Nanobody design against an Xcc1710-like domain-containing protein

Target, an Xcc1710-like domain-containing protein from Pseudomonadota: MKFTLDADQGVNLIRSYARGEVRIGERVVQSNCIVSADAVITDWSPLRPADLEIEHLEPIFRLEPQVVLLGTGATQLFPARHVRAAFIERGIGLEAMDLGAACRTFNILVQEGRRVAAALFLE

Starting nanobody, numbered sequentially along the chain: DVQLQESGGGLVQAGGSLRLSCAASGSTSSIFLMGWWRQAPGKEREFVARIFSNGYTKLADSVKGRFTISIDSAENTLALQMNRLKPEDTAVYYCFARTFDSYWGQGTQVTVSS

Modelled complex:
């Protein structure tokens, strides 16, 4: 697990996105990842949204977000019931949407000073 | 464009206090975040503190409990109150502002003597 903040940016924003790629500040990320205002986690193991299990959520919970955006790739997919329950138990909002919507929403929430994490499947 | 001007740097003895200020001018209405970063000789620039336009703050672990960041909305001025200073706090301190783009001040030197 790798935590990074680009010193020249002060806070992470997603500069661009495409199938298989997101640019976060000056960094190009080509694997599924978790992004917050302060961290980019690139060694995140689930390959598809359907593969999410409780153990995959621990890196997200360590960021202590108030809301989590789940970017499910090209189209919106619903996370499994047990995944949704884990967020409910912790009082964390969970919103599933396609990759593009997740990236745009992430930037808005970061600029509003919200404690948001985006879990992004790049497909 | 946004222009940033720091002030308040100087020489202080360990254990002392210093207050840095940063005035923002130019196209300031789209600034959503301001903050302070510092760079010691021979080291990489490191995060010190930031404040969002909604008032939320974050400080680096190394300065928590000693430094306070604030903004005077009436004066459009960012401040960093630095208490219980240590020689390790010696650095050039840069004011930082963020729109979608990043803006940096020229820096102000803080030197903490033992």

All structures and outcomes here were predicted by computation, and none came from binding measurements.

The first candidate was Asn54Arg/Phe100Glu. The binder's Asn54, in CDR2, had hydrogen-bonded to the backbone of target Glu112, while Phe100, in CDR3, had rested against target Leu13 and Arg15. Predicted binding was about unchanged, and the starting design remained the parent sequence. Arg54 lay against Glu112, Glu100 made no lasting contact, and binder Asp101 lost its salt bridge to Arg15. The contacts do not explain why these losses cost so little.

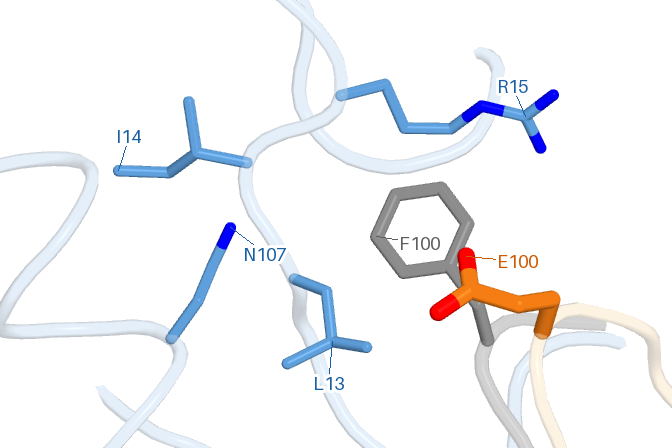
Phe100Glu near target Leu13, Ile14, Arg15 and Asn107, with the old side chain gray, the new one orange and target residues blue. Here and below, any dashes link polar atoms that lie close in one sampled model; the text follows the consensus of the predictions, so the two can differ.

Phe52Tyr/Phe100Tyr added a hydroxyl to two binder rings, one in CDR2 against target Gly113 and the other against target Leu13 and Arg15. The predicted effect was roughly neutral, so the parent sequence stayed. Tyr52 still met Gly113, and Tyr100 held Arg15 but not Leu13. Keeping both rings probably preserved most of the packing.

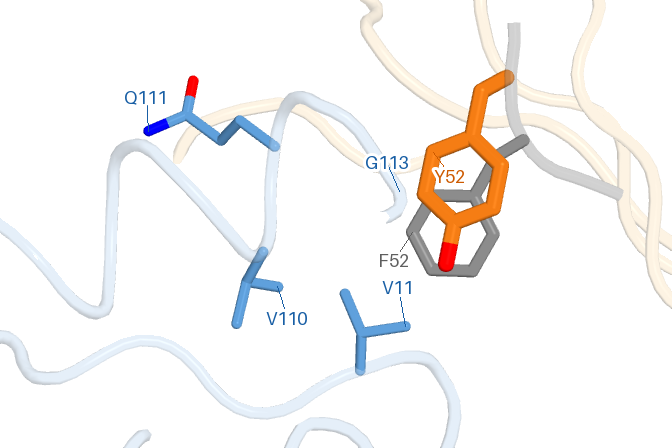
Phe52Tyr beside target Val11, Val110, Gln111 and Gly113.

Leu33Phe enlarged a CDR1 side chain that touched target Val11. Predicted binding was sharply reduced, and the swap was dropped. The model could not place this binder with confidence, possibly because a rigid ring needed more room than the site offered.

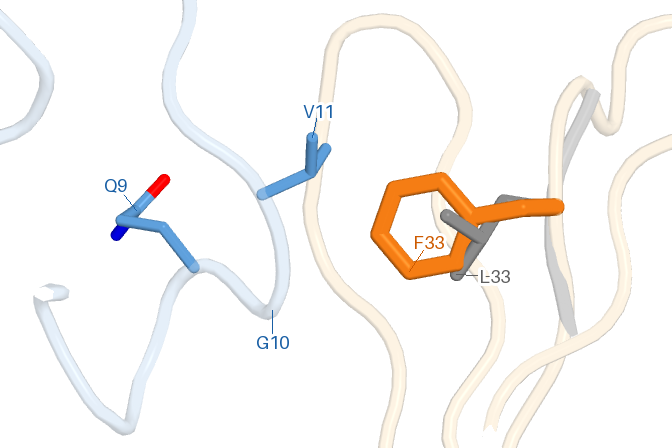
Leu33Phe, overlaid on the parent's pose, near target Gln9, Gly10 and Val11.

Phe96Leu replaced a CDR3 ring that lay against target Gln9 and Gly10. The predicted effect was positive, and this candidate became the parent sequence. Leu96 only grazed those residues, and binder Arg98 lost contact with target Leu13. Added contact was therefore not the explanation, though a smaller hydrophobic group may have sat more comfortably against the target loop.

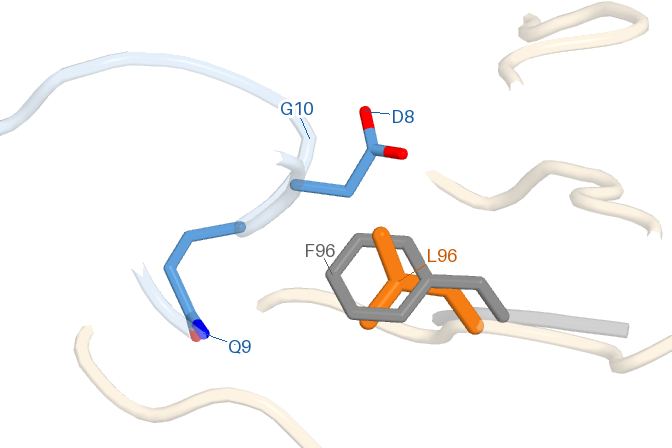
Phe96Leu beside target Asp8, Gln9 and Gly10.

Ser53Leu/Leu96Phe changed a CDR2 serine with no persistent target contact and put the ring back where leucine had grazed target Gln9 and Gly10. Predicted binding was reduced, and neither swap was kept. Leu53 made no stable contact. Phe96 and the binder's framework residue Trp37 met Gln9, but binder Arg98 lost its hydrogen bond to the Gln9 backbone. The ring was the likelier cause, given the previous result.

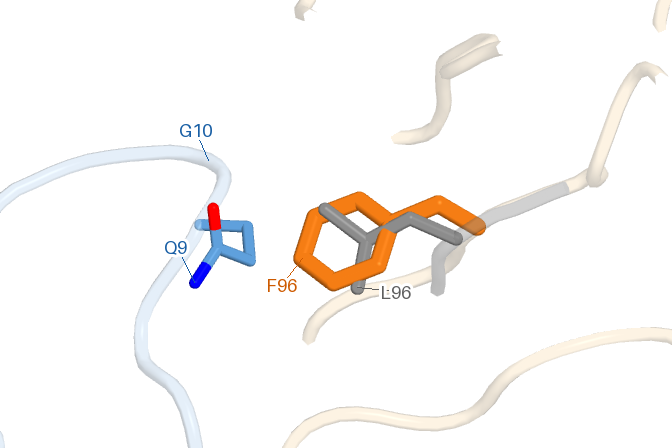
Leu96Phe beside target Gln9 and Gly10.

Phe32Ile altered the CDR1 residue that spanned target Val11, Leu13 and Gln111. Its predicted effect was strongly negative, and it was discarded. No reliable binding pose emerged. A shorter, branched side chain probably could not cover this largely hydrophobic patch as the flat ring had.

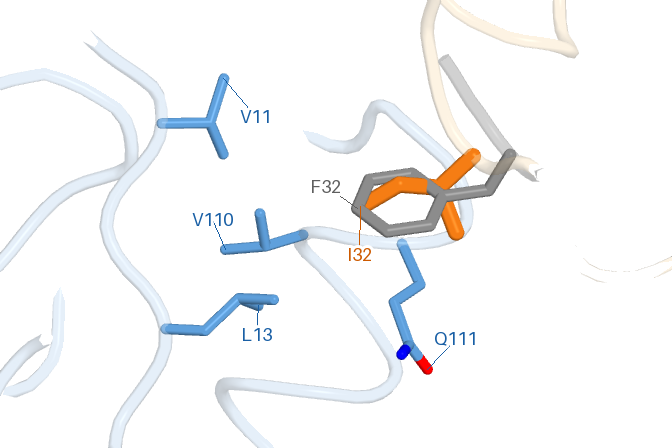
Phe32Ile with target Val11, Leu13, Val110 and Gln111.

In Leu33Ile/Phe100Leu, the outgoing binder leucine had only brushed target Val11, and the phenylalanine had covered target Leu13 and Arg15. Predicted binding was greatly reduced, leaving the parent sequence in place. The pose was again uncertain. Branching near the backbone at 33 or loss of the ring at 100 could have been responsible.

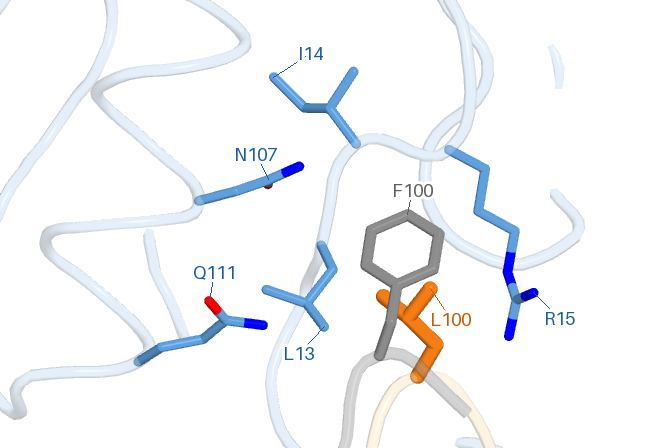
Phe100Leu near target Leu13, Ile14, Arg15, Asn107 and Gln111.

Leu96Phe/Phe100Tyr changed the binder's light contact with target Gln9 and Gly10 along with its ring on Leu13 and Arg15. The predicted effect was negative, and the pair was set aside. Phe96 pressed against Gln9 and Gly10, while Tyr100 gained a hydrogen bond to the Arg15 backbone and left Leu13. The result fitted a preference for leucine at 96, although the tyrosine may have contributed.

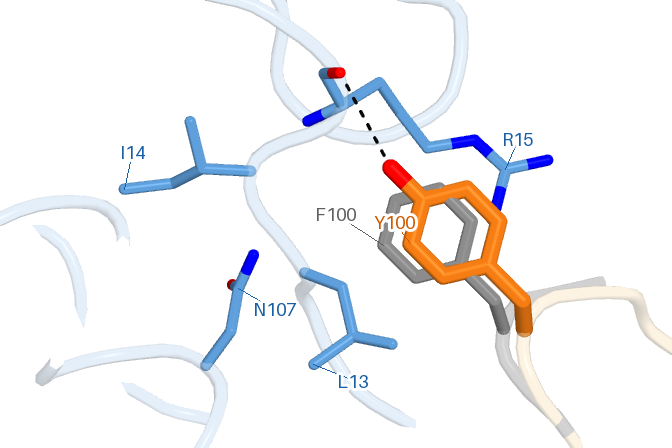
Phe100Tyr with target Leu13, Ile14, Arg15 and Asn107.

Phe32Tyr/Phe100His made two binder rings more polar, the first on target Val11, Leu13 and Gln111 and the second on Leu13 and Arg15. Predicted binding was much reduced, and both swaps were rejected. The complex had no dependable pose. Polar groups may have been costly to bury around Leu13, but neither swap was tested alone.

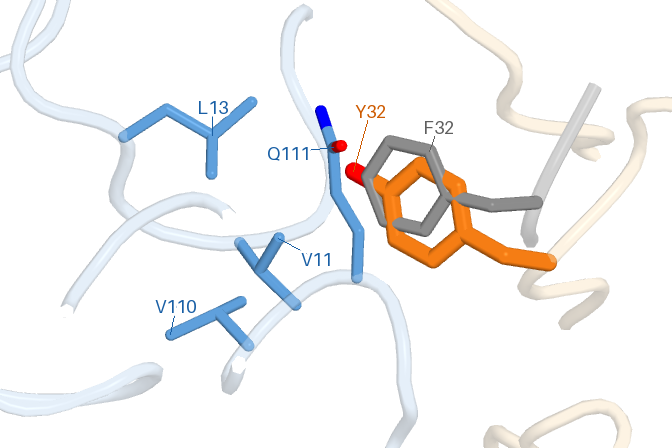
Phe32Tyr near target Val11, Leu13, Val110 and Gln111.

Ser53Leu/Tyr56Arg changed two CDR2 residues, a serine without steady target contact and a tyrosine that skimmed target Gly113 and Arg115. Predicted binding improved, and both swaps entered the parent sequence. Leu53 still had no partner, but Arg56 hydrogen-bonded to the Gly113 backbone and lay along Arg115. Binder Asn54 also gained a bond to that backbone. A long, flexible hydrogen-bond donor seemed to suit this loop despite the nearby positive charge.

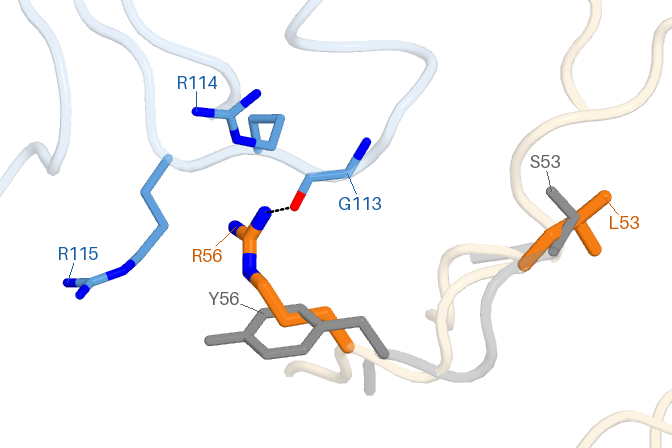
Ser53Leu/Tyr56Arg with target Gly113, Arg114 and Arg115.

Asn54Tyr/Phe100Asp replaced the binder amide bonded to the backbone of target Glu112 and Gly113, together with the ring on target Leu13 and Arg15. With a negative predicted effect, this candidate was not kept. Tyr54 merely rested on Glu112. Asp100 kept the backbone bond to Arg15 and hydrogen-bonded to target Gln111, but the ring's packing and the binder's Asp101 salt bridge were gone. The new bond probably could not offset these losses.

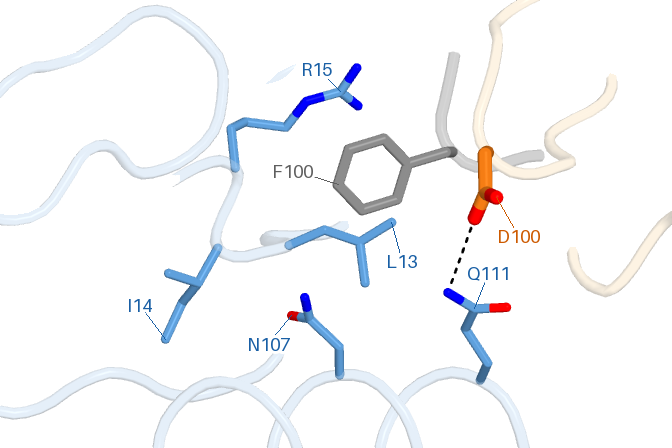
Phe100Asp among target Leu13, Ile14, Arg15, Asn107 and Gln111.

Phe52Tyr/Phe100Tyr was then applied to the current parent sequence, where Phe52 touched target Val11 as well as Gly113, and Phe100 still covered target Leu13 and Arg15. The predicted effect was strongly negative, so both phenylalanines stayed. Tyr52 lost Val11, Tyr100 lost Leu13 while adding a bond to the Arg15 backbone, and binder Asn54 lost its bond to Gly113. The same pair had been neutral earlier, which suggested that the more closely engaged CDR2 now had less room for a hydroxyl.

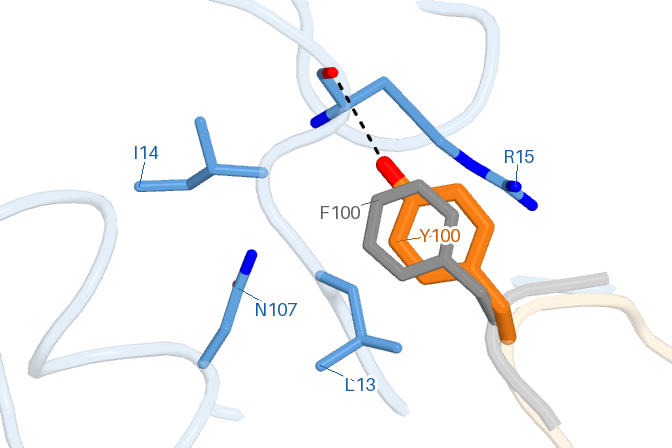
Phe100Tyr beside target Leu13, Ile14, Arg15 and Asn107.

Arg56Tyr reverted the binder residue that bonded to the backbone of target Gly113 and lay along Arg115. Predicted binding was reduced, and arginine was retained. Tyr56 made only slight contact with Gly113, and binder Asn54 lost its bond there too. Because Leu53 remained, this single swap pointed to Arg56 as the source of the earlier gain.

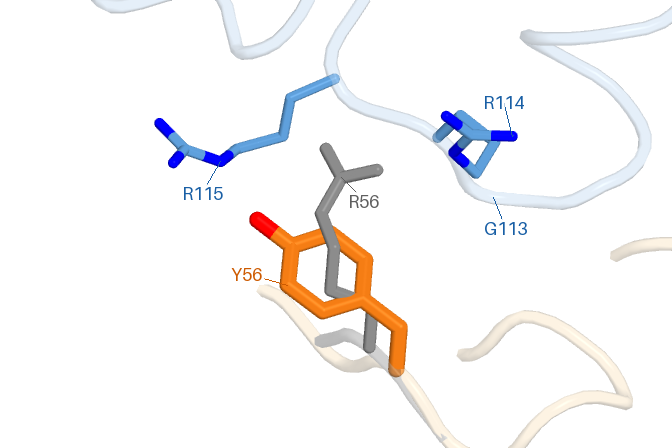
Arg56Tyr near target Gly113, Arg114 and Arg115.

Leu33Ala/Thr57Ala shortened the CDR1 leucine against target Val11 and a CDR2 threonine with no regular target contact. The predicted effect was positive, making this the new parent sequence. Neither alanine steadily touched the target. Binder Arg98 gained a hydrogen bond to the backbone of target Asp8, while binder Lys58 lost its salt bridge to target Asp38. Less bulk at 33 may have let the target loop settle, consistent with the phenylalanine and isoleucine results, but Ala57 could also have helped.

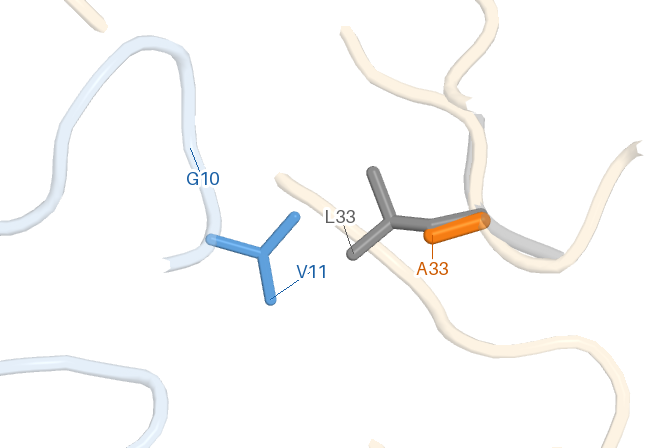
Leu33Ala beside target Gly10 and Val11.

Arg98Leu removed a CDR3 side chain that bonded to the backbone of target Asp8, Gln9 and Val11 while sitting near the like charge of target Arg15. Predicted binding was reduced, and the swap was not adopted. Leu98 touched only Val11, binder Leu96 lost Gln9, and the Asp101 salt bridge disappeared. The backbone bonds were apparently worth more than relief from charge repulsion.

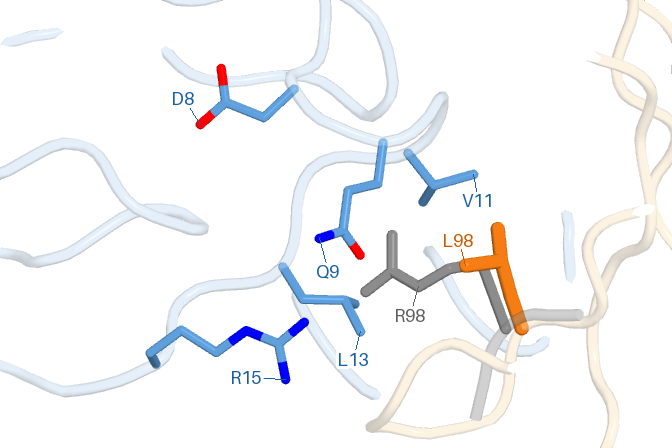
Arg98Leu with target Asp8, Gln9, Val11, Leu13 and Arg15.

Leu96Lys/Ser102Arg put positive charges at two CDR3 positions that met target Gln9, through packing and a hydrogen bond respectively. A large negative effect was predicted, and the parent sequence stood. Lys96 only grazed target Gly10, and Arg102 sat near target Arg15. Binder Arg50 lost its bond to the Gly10 backbone, and Arg98 lost those to Asp8 and Gln9. Repulsion, a partly buried lysine or both may have disturbed the loop contacts.

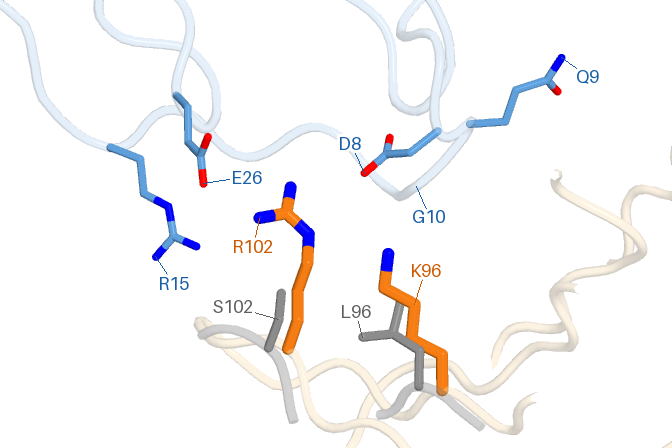
Leu96Lys/Ser102Arg near target Asp8, Gln9, Gly10, Arg15 and Glu26.

Asn54Pro/Asp101Glu changed the binder's hydrogen-bond donor to target Glu112 and Gly113 and lengthened its salt-bridge partner for target Arg15. Predicted binding was heavily reduced, and the candidate was dropped. Glu101 kept the salt bridge, but Pro54 had no lasting contact and binder Phe52 lost target Val110. Proline, which cannot donate hydrogen bonds and constrains the backbone, was the likelier cause, though it was not tested alone.

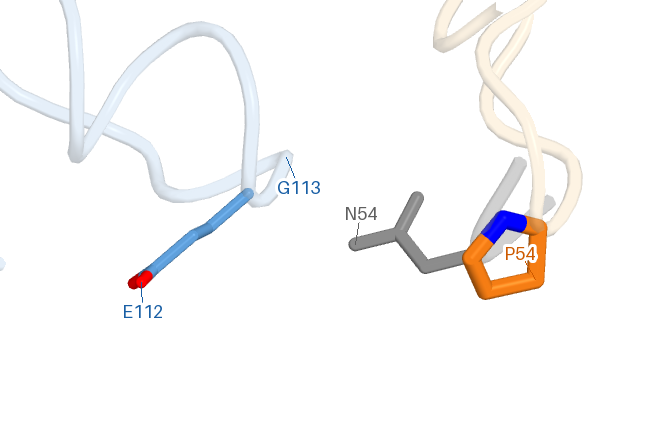
Asn54Pro beside target Glu112 and Gly113.

The best design carried Leu33Ala/Ser53Leu/Tyr56Arg/Thr57Ala/Phe96Leu. Its predicted binding was greatly improved over the start, and its interface was modelled with confidence.

Final sequence: DVQLQESGGGLVQAGGSLRLSCAASGSTSSIFAMGWWRQAPGKEREFVARIFLNGRAKLADSVKGRFTISIDSAENTLALQMNRLKPEDTAVYYCLARTFDSYWGQGTQVTVSS

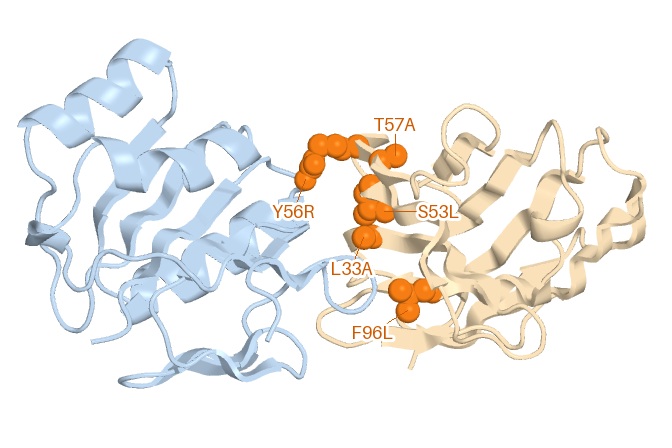
The final complex, with the target pale blue, the binder pale orange and side chains that differ from the start as orange spheres.

Overall, the predictions favored hydrogen-bond donors aimed at the backbone of two target loops. Binder Arg98 and Arg50 held the stretch from Asp8 to Val11, while Asn54 and Arg56 held Glu112 and Gly113. Hydrophobic cover came from phenylalanines at binder 32, over target Val11, Leu13 and Gln111, and at 52, over Val11, Val110 and Gly113. Phe100 covered target Leu13 and Arg15, though some replacements were tolerated in the starting design. Binder Asp101 and Arg50 supplied salt bridges to target Arg15 and Asp38.

Beside target Gln9 to Val11, the predictions favored modest side chains, leucine at binder 96 and probably alanine at 33. They argued against rings at those two positions, replacing Phe32 or Arg98, and adding hydroxyls at 52 and 100 together once CDR2 was closely engaged. Candidates with added positive charge at 96 and 102, or with proline at 54, were also strongly disfavored.